The target is BAZO_04955, a UPF0346 protein from Bacillales; the sequence used may be a single domain of it. The site is mostly helical, with acidic, aromatic and small polar side chains. The binder is a 122-residue nanobody, numbered sequentially along its chain. All structures are computer models, and every effect on binding is predicted from them rather than measured.

Target sequence: MKKPFYQFVLKFRTTKKGDILGQFAEEVYKDHSFPKYSSDYHEISSYLELNDTALHSVSIFDQVWEMYEQEVIGL

Starting nanobody: QVQLQESGGGSVQPGGSLTLSCAASGYTDSIALVGWFRQAPGKENEGVAAINPSGSFTTYADSVKGRFTISRDNAKDTVYLRMNSLKPEDTAIYYCASTNKEARGPERWGYWGQGTQVTVSS

Structure prediction before any mutation:
Amino acid sequence: MKKPFYQFVLKFRTTKKGDILGQFAEEVYKDHSFPKYSSDYHEISSYLELNDTALHSVSIFDQVWEMYEQEVIGL
Amino acid sequence: QVQLQESGGGSVQPGGSLTLSCAASGYTDSIALVGWFRQAPGKENEGVAAINPSGSFTTYADSVKGRFTISRDNAKDTVYLRMNSLKPEDTAIYYCASTNKEARGPERWGYWGQGTQVTVSS
Repeated sequence: MKKPFYQFVLKFRTTKKGDILGQFAEEVYKDHSFPKYSSDYHEISSYLELNDTALHSVSIFDQVWEMYEQEVIGL
Repeated sequence: QVQLQESGGGSVQPGGSLTLSCAASGYTDSIALVGWFRQAPGKENEGVAAINPSGSFTTYADSVKGRFTISRDNAKDTVYLRMNSLKPEDTAIYYCASTNKEARGPERWGYWGQGTQVTVSS
């Protein structure tokens, strides 16, 4: 069972306030509709694309996703 | 590769309903999501709704939530977009698109249909 992306992202809320990663994590936390149980790239990326959230560009999401993949798959 | 064919477009009055269909063929086991997009005259293409292969995940643009429903019939490899309470602002060419399981990044929607016109006018 994979750790959900939401759970992974939450840890950055407390480490880097005022930076791009910390800001991304805060906006994810505030989004009540975020797919909190998903570990699927396409579900989360399409959610962000369609839901006009206050999140940063698609490029920050893809960077955070790469970090998540490395932790979750142990690479 | 995947081929997608839309159908069901047409003209309706405000408040009317239409159902669009997107039939998929080819290597459909490679599909991670099917989505509906639309482009109105003079506007950028925008995402409308998306669904995963099992139907367990759906998502919608804010502008269509509560009015549009995406669904699928796995036996027919077909995705539907039921559009209720249509407004003139919904007038656009509607495209279905798919992303493969391995695709990443902003260009992950690699397969597109030819589009079907929806016109909402009194």

The site centres on the helical stretch from target Tyr41 to Leu50, bordered by loop residues Pro35 and Asn51 and helical Val58, Asp62 and Glu69. All substitutions are in the binder, and each design is built on and compared with the current lead, initially the starting nanobody.

## Design 1

The Ala32Gly + Thr99Trp + Arg104Ser variant's predicted grip is far looser than before. In the lead, Ala32 (CDR1) and Thr99 (CDR3) rest against target His42, while CDR3 Arg104 lies along target Tyr41, hydrogen-bonds to His42 and pairs with Glu69. The variant has no reliable pose, and the substitutions' effects cannot be separated.

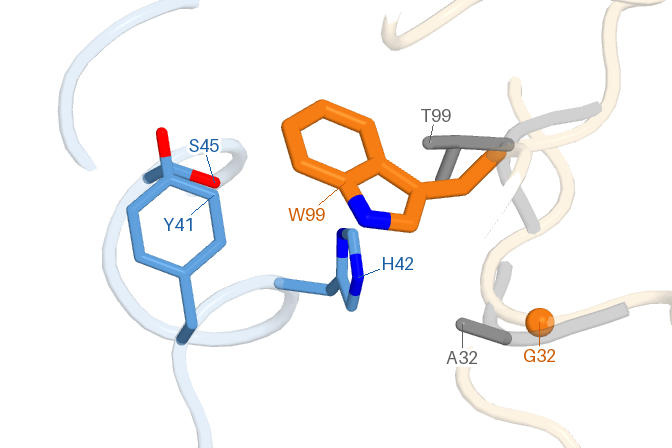
Thr99Trp and Ala32Gly overlaid on the lead's pose near target Tyr41, His42 and Ser45, with old side chains gray, new ones orange and target residues blue. In every panel, a dashed line is a polar contact in that particular model; the description keeps to bonds found in a majority of the models.

## Design 2

Ala103Ile in CDR3 is expected to lower affinity. The backbone hydrogen bond from Ala103 to target His42 fades to a glancing contact, and binder Thr99 and Asn100 lose their hold on the same histidine. The branched side chain may displace the loop.

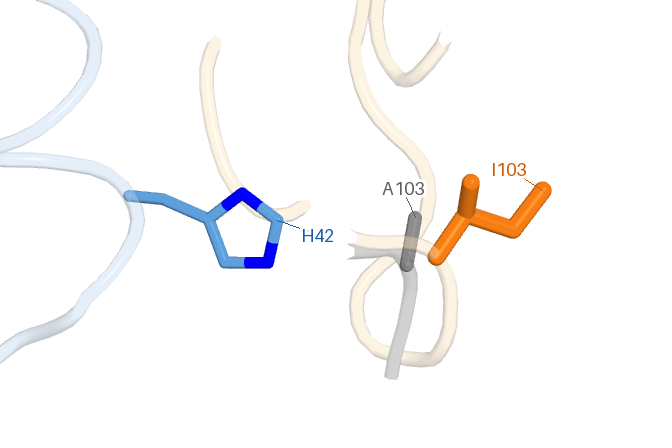
Ala103Ile beside target His42.

## Design 3

Predicted binding after Lys101Asn is reduced. This CDR3 position loses its backbone hydrogen bond to target His42, and binder Arg108 loses its bond to the target Ser45 backbone. Both involve main-chain atoms, suggesting that asparagine alters the loop's shape.

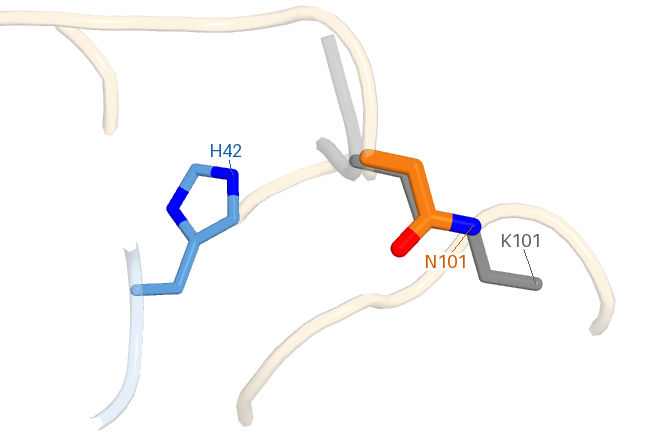
Lys101Asn beside target His42.

## Design 4

The Leu33Asn + Phe57Trp + Arg104Trp variant's modelled grip is much looser. It replaces CDR1 Leu33 against target His42, CDR2 Phe57 against target Glu43, and the arginine spanning target Tyr41, His42 and Glu69. No dependable complex emerges to show which change matters.

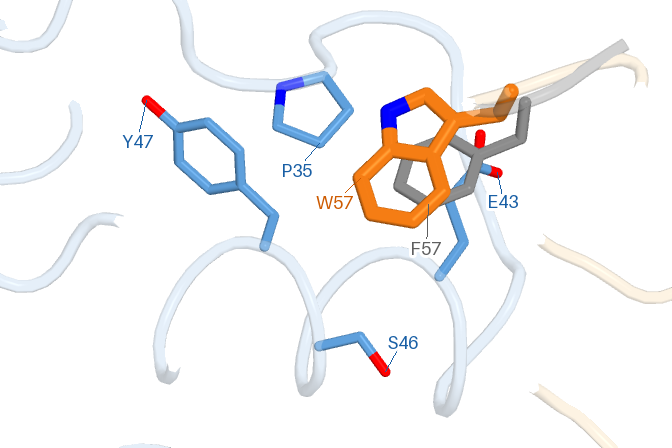
Phe57Trp with target Pro35, Glu43, Ser46 and Tyr47.

## Design 5

Ala32Ser + Ala50Val + Arg104Glu is expected to lower affinity. Val50 in CDR2 fits more closely than alanine against target Ser46 and Leu50, but Ser32 and Glu104 only graze target His42. Position 104 also gives up target Tyr41 and Glu69, whose negative charge could repel the new glutamate.

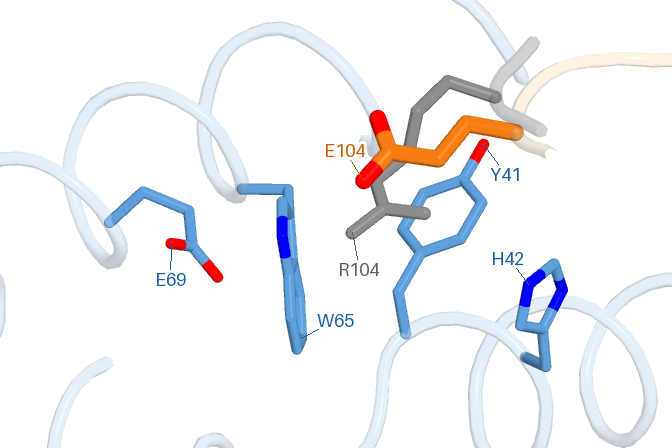
Arg104Glu with target Tyr41, His42, Trp65 and Glu69.

## Design 6

Predicted binding after Pro106Asn is essentially unchanged. In CDR3, the proline's faint contact with target Asp62 gives way to asparagine resting on target Val58. The loop apparently does not need proline's rigidity here. The starting nanobody remains the lead.

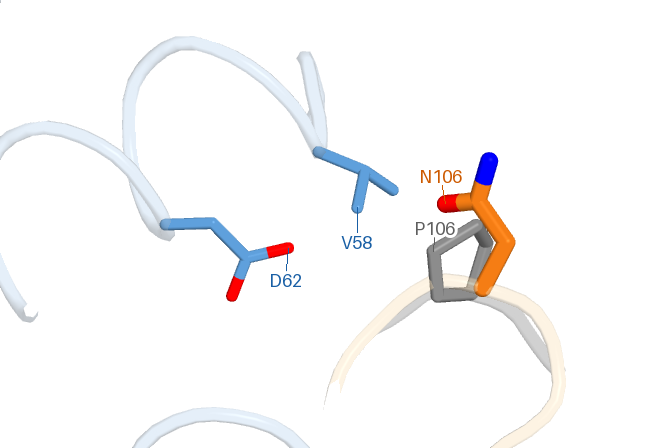
Pro106Asn with target Val58 and Asp62.

## Design 7

The Thr59Gly + Ala103Lys + Arg108Phe variant's computed grip is far looser, with no trustworthy pose. In the lead, CDR2 Thr59 touches target Tyr47 and hydrogen-bonds to Asn51, Ala103 bonds to target His42, and CDR3 Arg108 engages target Ser45 and Glu49. Glycine and phenylalanine cannot supply those polar side-chain bonds, though no substitution is isolated.

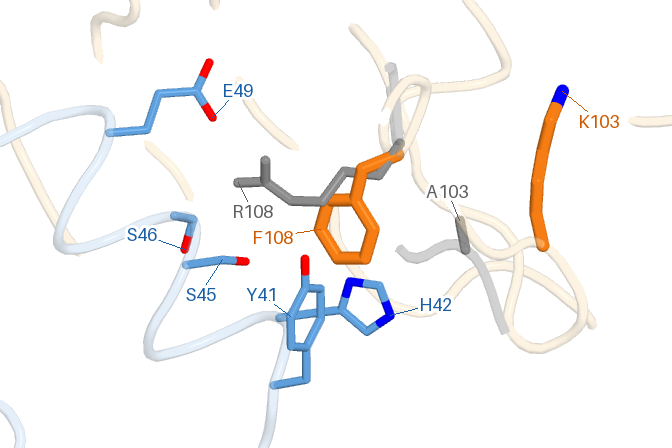
Arg108Phe and Ala103Lys overlaid on the lead's pose near target Tyr41, His42, Ser45, Ser46 and Glu49.

## Design 8

Arg104Ala is expected to lower affinity sharply. Alanine lacks the long chain that covers target Tyr41 and the guanidinium group that can bond to target His42 and Glu69. This substitution alone leaves the pose unreliable, suggesting that losing Arg104 also contributes in designs 1, 4 and 5.

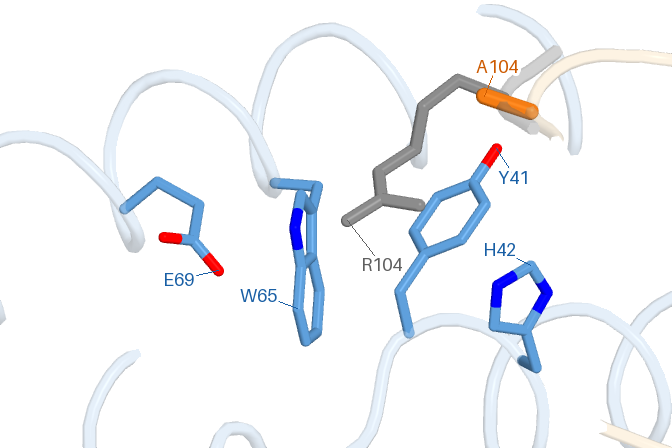
Arg104Ala with target Tyr41, His42, Trp65 and Glu69.

## Design 9

Predicted binding after Thr59Leu is reduced. Leucine keeps the contact with target Tyr47 and adds Ser46, but has no hydroxyl to bond to target Asn51. The extra nonpolar contact apparently does not make up for that bond.

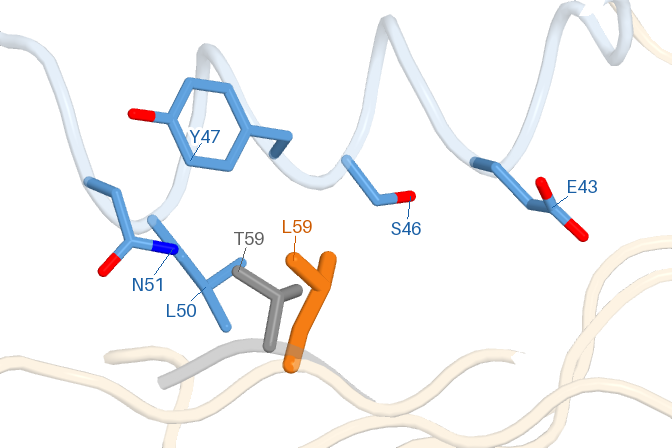
Thr59Leu with target Glu43, Ser46, Tyr47, Leu50 and Asn51.

## Design 10

The Leu33Met variant's predicted grip is tighter than before. Methionine sits against target His42 as leucine does, perhaps fitting better because it is unbranched and flexible. Binder Phe57 gains contact with target Pro35, but it also does so in the lower-ranked designs 2, 5 and 9, so the contacts do not fully explain the gain. This design becomes the current lead.

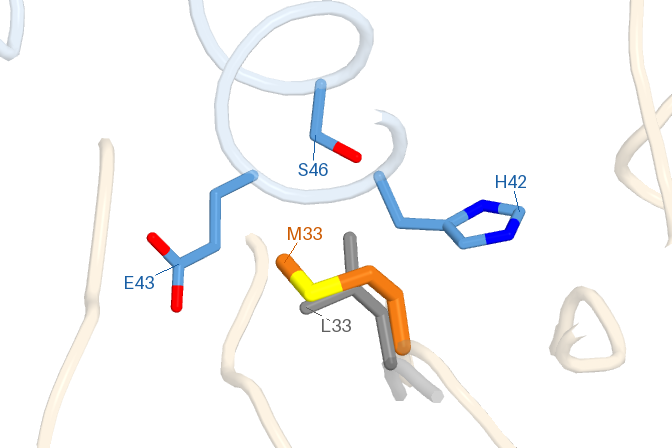
Leu33Met with target His42, Glu43 and Ser46.

## Design 11

Phe57Leu + Ala103Phe + Arg108Val is expected to lower affinity greatly. It removes the ring lying against target Pro35 and Glu43, adds bulk beside target Tyr41 and His42, and drops the arginine's bonds to target Ser45 and Glu49. Any of these could underlie the lack of a credible pose.

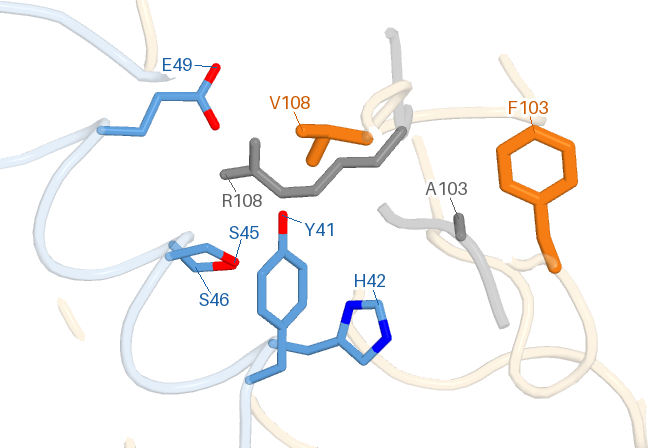
Arg108Val and Ala103Phe overlaid on the lead's pose near target Tyr41, His42, Ser45, Ser46 and Glu49.

## Design 12

Predicted binding after Gly110Gln is about the same. Neither residue at this CDR3 position makes lasting contact with the target. Binder Pro106 slips off target Val58 at no evident cost, and the lead keeps Gly110.

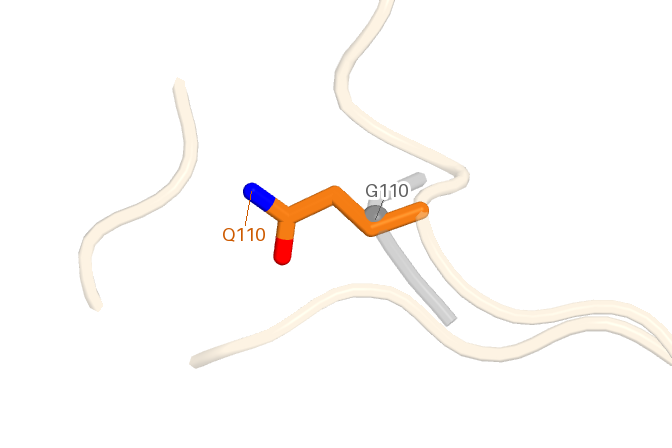
Gly110Gln, with no target residue close enough to draw.

## Design 13

The Phe57Trp + Thr99Leu + Asn100Tyr variant's modelled grip is looser. Trp57 keeps target Glu43 and trades Pro35 for Ser46 and Tyr47. Leu99 still meets target His42, but Tyr100 lacks the asparagine's backbone bond to it. Binder Asn52 and Arg104 lose their bonds to target Glu43 and Glu69, respectively, so the added bulk may shift the interface.

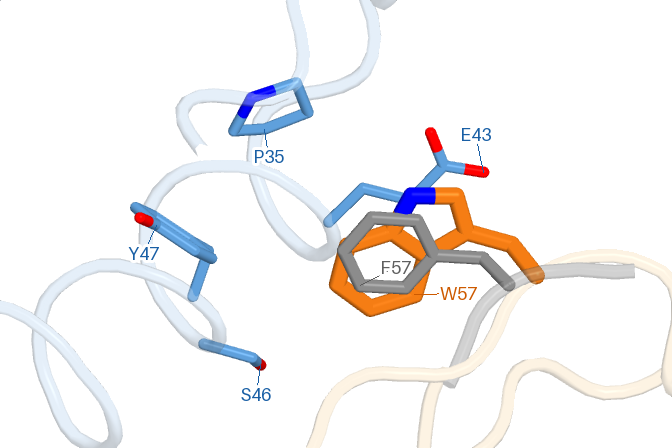
Phe57Trp with target Pro35, Glu43, Ser46 and Tyr47.

## Design 14

Lys101Glu is expected to leave affinity intact. Unlike asparagine in design 3, glutamate preserves the backbone hydrogen bond to target His42. That bond appears to matter more than the side chain's charge. The lead retains Lys101.

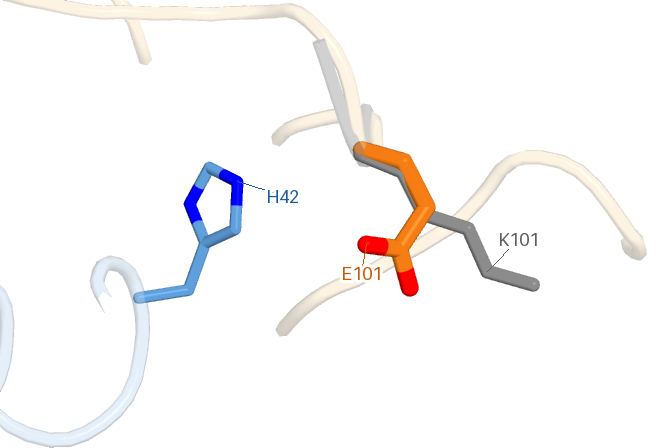
Lys101Glu beside target His42.

## Design 15

Predicted binding after Asn100Ser + Gly105Arg + Arg108Tyr is roughly unchanged. In CDR3, Gly105 offers only a backbone bond to target Tyr41, whereas Arg105 hydrogen-bonds to target Tyr41 and Ser45, pairs with Glu49 and Asp62, and touches Val58. Tyr108 lies against target Tyr41, His42 and Ser45 and bonds to His42, but cannot form the Glu49 salt bridge. Ser100 only brushes target His42, and binder Arg104 loses its bonds to target His42 and Glu69. Gains and losses plausibly cancel, and the lead stands.

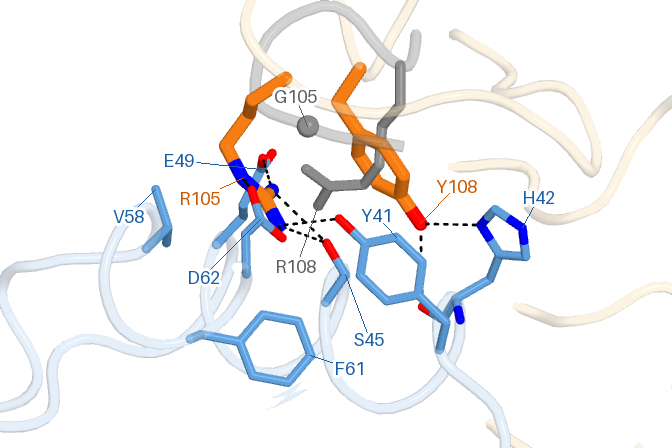
Arg108Tyr and Gly105Arg with target Tyr41, His42, Ser45, Glu49, Val58, Phe61 and Asp62.

## Design 16

The Gly105Asp + Pro106Gln + Arg108Tyr variant's computed grip is far looser, and its pose is unresolved. Tyr108 recurs from design 15, but now no arginine replaces the lost partner for target Glu49. Asp105 may also be repelled by target Glu49 and Asp62, while the effect of replacing Pro106 beside target Val58 is unknown.

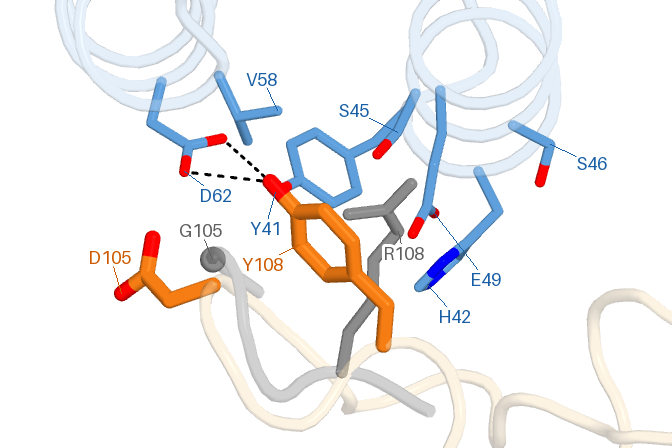
Arg108Tyr and Gly105Asp overlaid on the lead's pose near target Tyr41, His42, Ser45, Ser46, Glu49, Val58 and Asp62.

## Design 17

Val34Thr + Thr99Val + Pro106Arg is expected to raise affinity. Position 34 in CDR1 stays clear of the target, and Val99 keeps the threonine's contact with target His42. Arg106 retains the proline's contact with target Val58, adding hydrogen bonds to Tyr41 and Ser45 and salt bridges to Glu49 and Asp62. It thus serves the same acidic patch as Arg105 in design 15, this time alongside Arg108.

Binder Ala103 and Arg108 gain bonds to target His42, while the links from Arg104 to target Glu69 and from Arg108 to the target Ser45 backbone lapse. The new arginine is a plausible source of the gain, although it is not tested alone. All three substitutions enter the current lead.

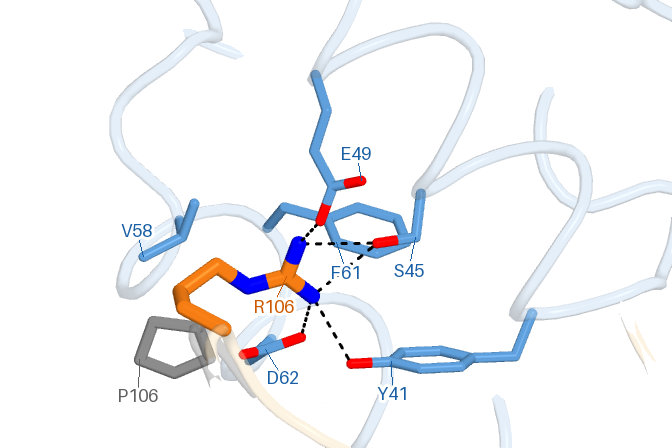
Pro106Arg with target Tyr41, Ser45, Glu49, Val58, Phe61 and Asp62.

## Design 18

Predicted binding after Arg108Lys is reduced. Arginine hydrogen-bonds to target His42, Ser45 and Ser46 and pairs with Glu49, whereas lysine keeps only Ser46. Binder Arg106 also loses its bonds to target Tyr41 and Ser45. Charge alone seems insufficient, probably because lysine lacks the broad guanidinium group that reaches several partners at once.

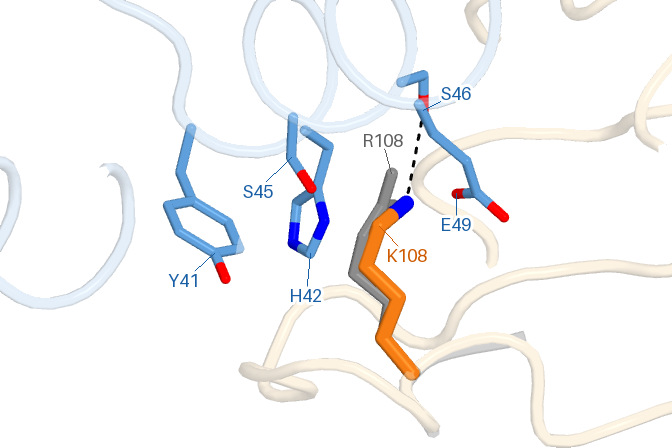
Arg108Lys with target Tyr41, His42, Ser45, Ser46 and Glu49.

## Design 19

The Thr59Arg + Asn100Ser + Arg106Asn variant's predicted grip is looser. Arg59 lies against target Pro35 and Tyr47, but both this position and binder framework Lys65 lose their hydrogen bonds to target Asn51. Asn106 makes none of the arginine's contacts. Ser100 forms a backbone bond to target His42, which apparently cannot offset these losses.

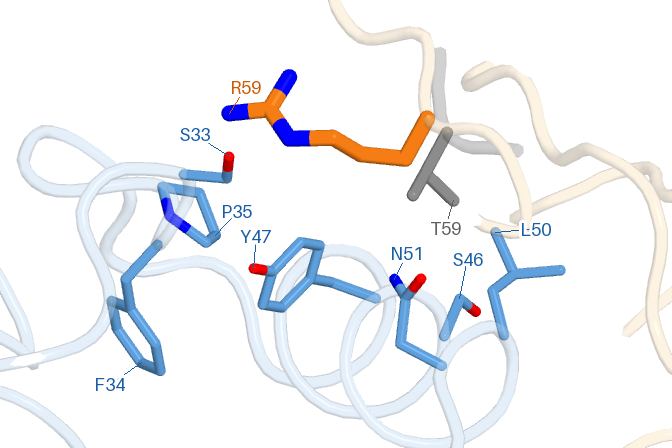
Thr59Arg with target Ser33, Phe34, Pro35, Ser46, Tyr47, Leu50 and Asn51.

## Final design and target preferences

The best overall is design 17, which carries Leu33Met + Val34Thr + Thr99Val + Pro106Arg. It is predicted to bind far better than the starting nanobody, with moderate confidence in the modelled interface.

Final sequence: QVQLQESGGGSVQPGGSLTLSCAASGYTDSIAMTGWFRQAPGKENEGVAAINPSGSFTTYADSVKGRFTISRDNAKDTVYLRMNSLKPEDTAIYYCASVNKEARGRERWGYWGQGTQVTVSS

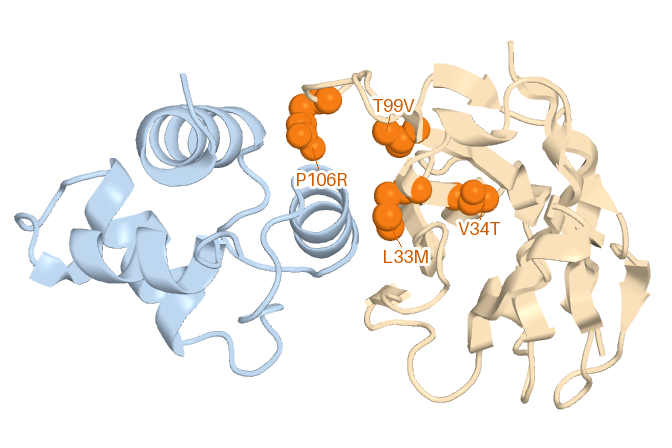
The final complex, with the target pale blue, the binder pale orange and side chains that differ from the start shown as orange spheres.

The predictions favor a binder that surrounds target His42 with Ala32, a flexible Met33, a compact residue at 99 and the backbone of CDR3 positions 101 and 103. They also favor arginines in CDR3: Arg104 against target Tyr41 and His42, Arg106 reaching target Glu49 and Asp62, and Arg108 bridging target His42, Ser45, Ser46 and Glu49. The salt bridge to target Glu69 appears dispensable. On the other side of the interface, the preferred arrangement keeps binder Thr59 and Lys65 bonded to target Asn51, with Asn52 and Phe57 at target Glu43.

The predictions disfavor truncating Arg104, lysine at 108, asparagine at 101, bulk at 103 and loss of the hydroxyl at 59. Acidic residues at 104 or 105 also look unfavorable, though that evidence comes only from combined substitutions.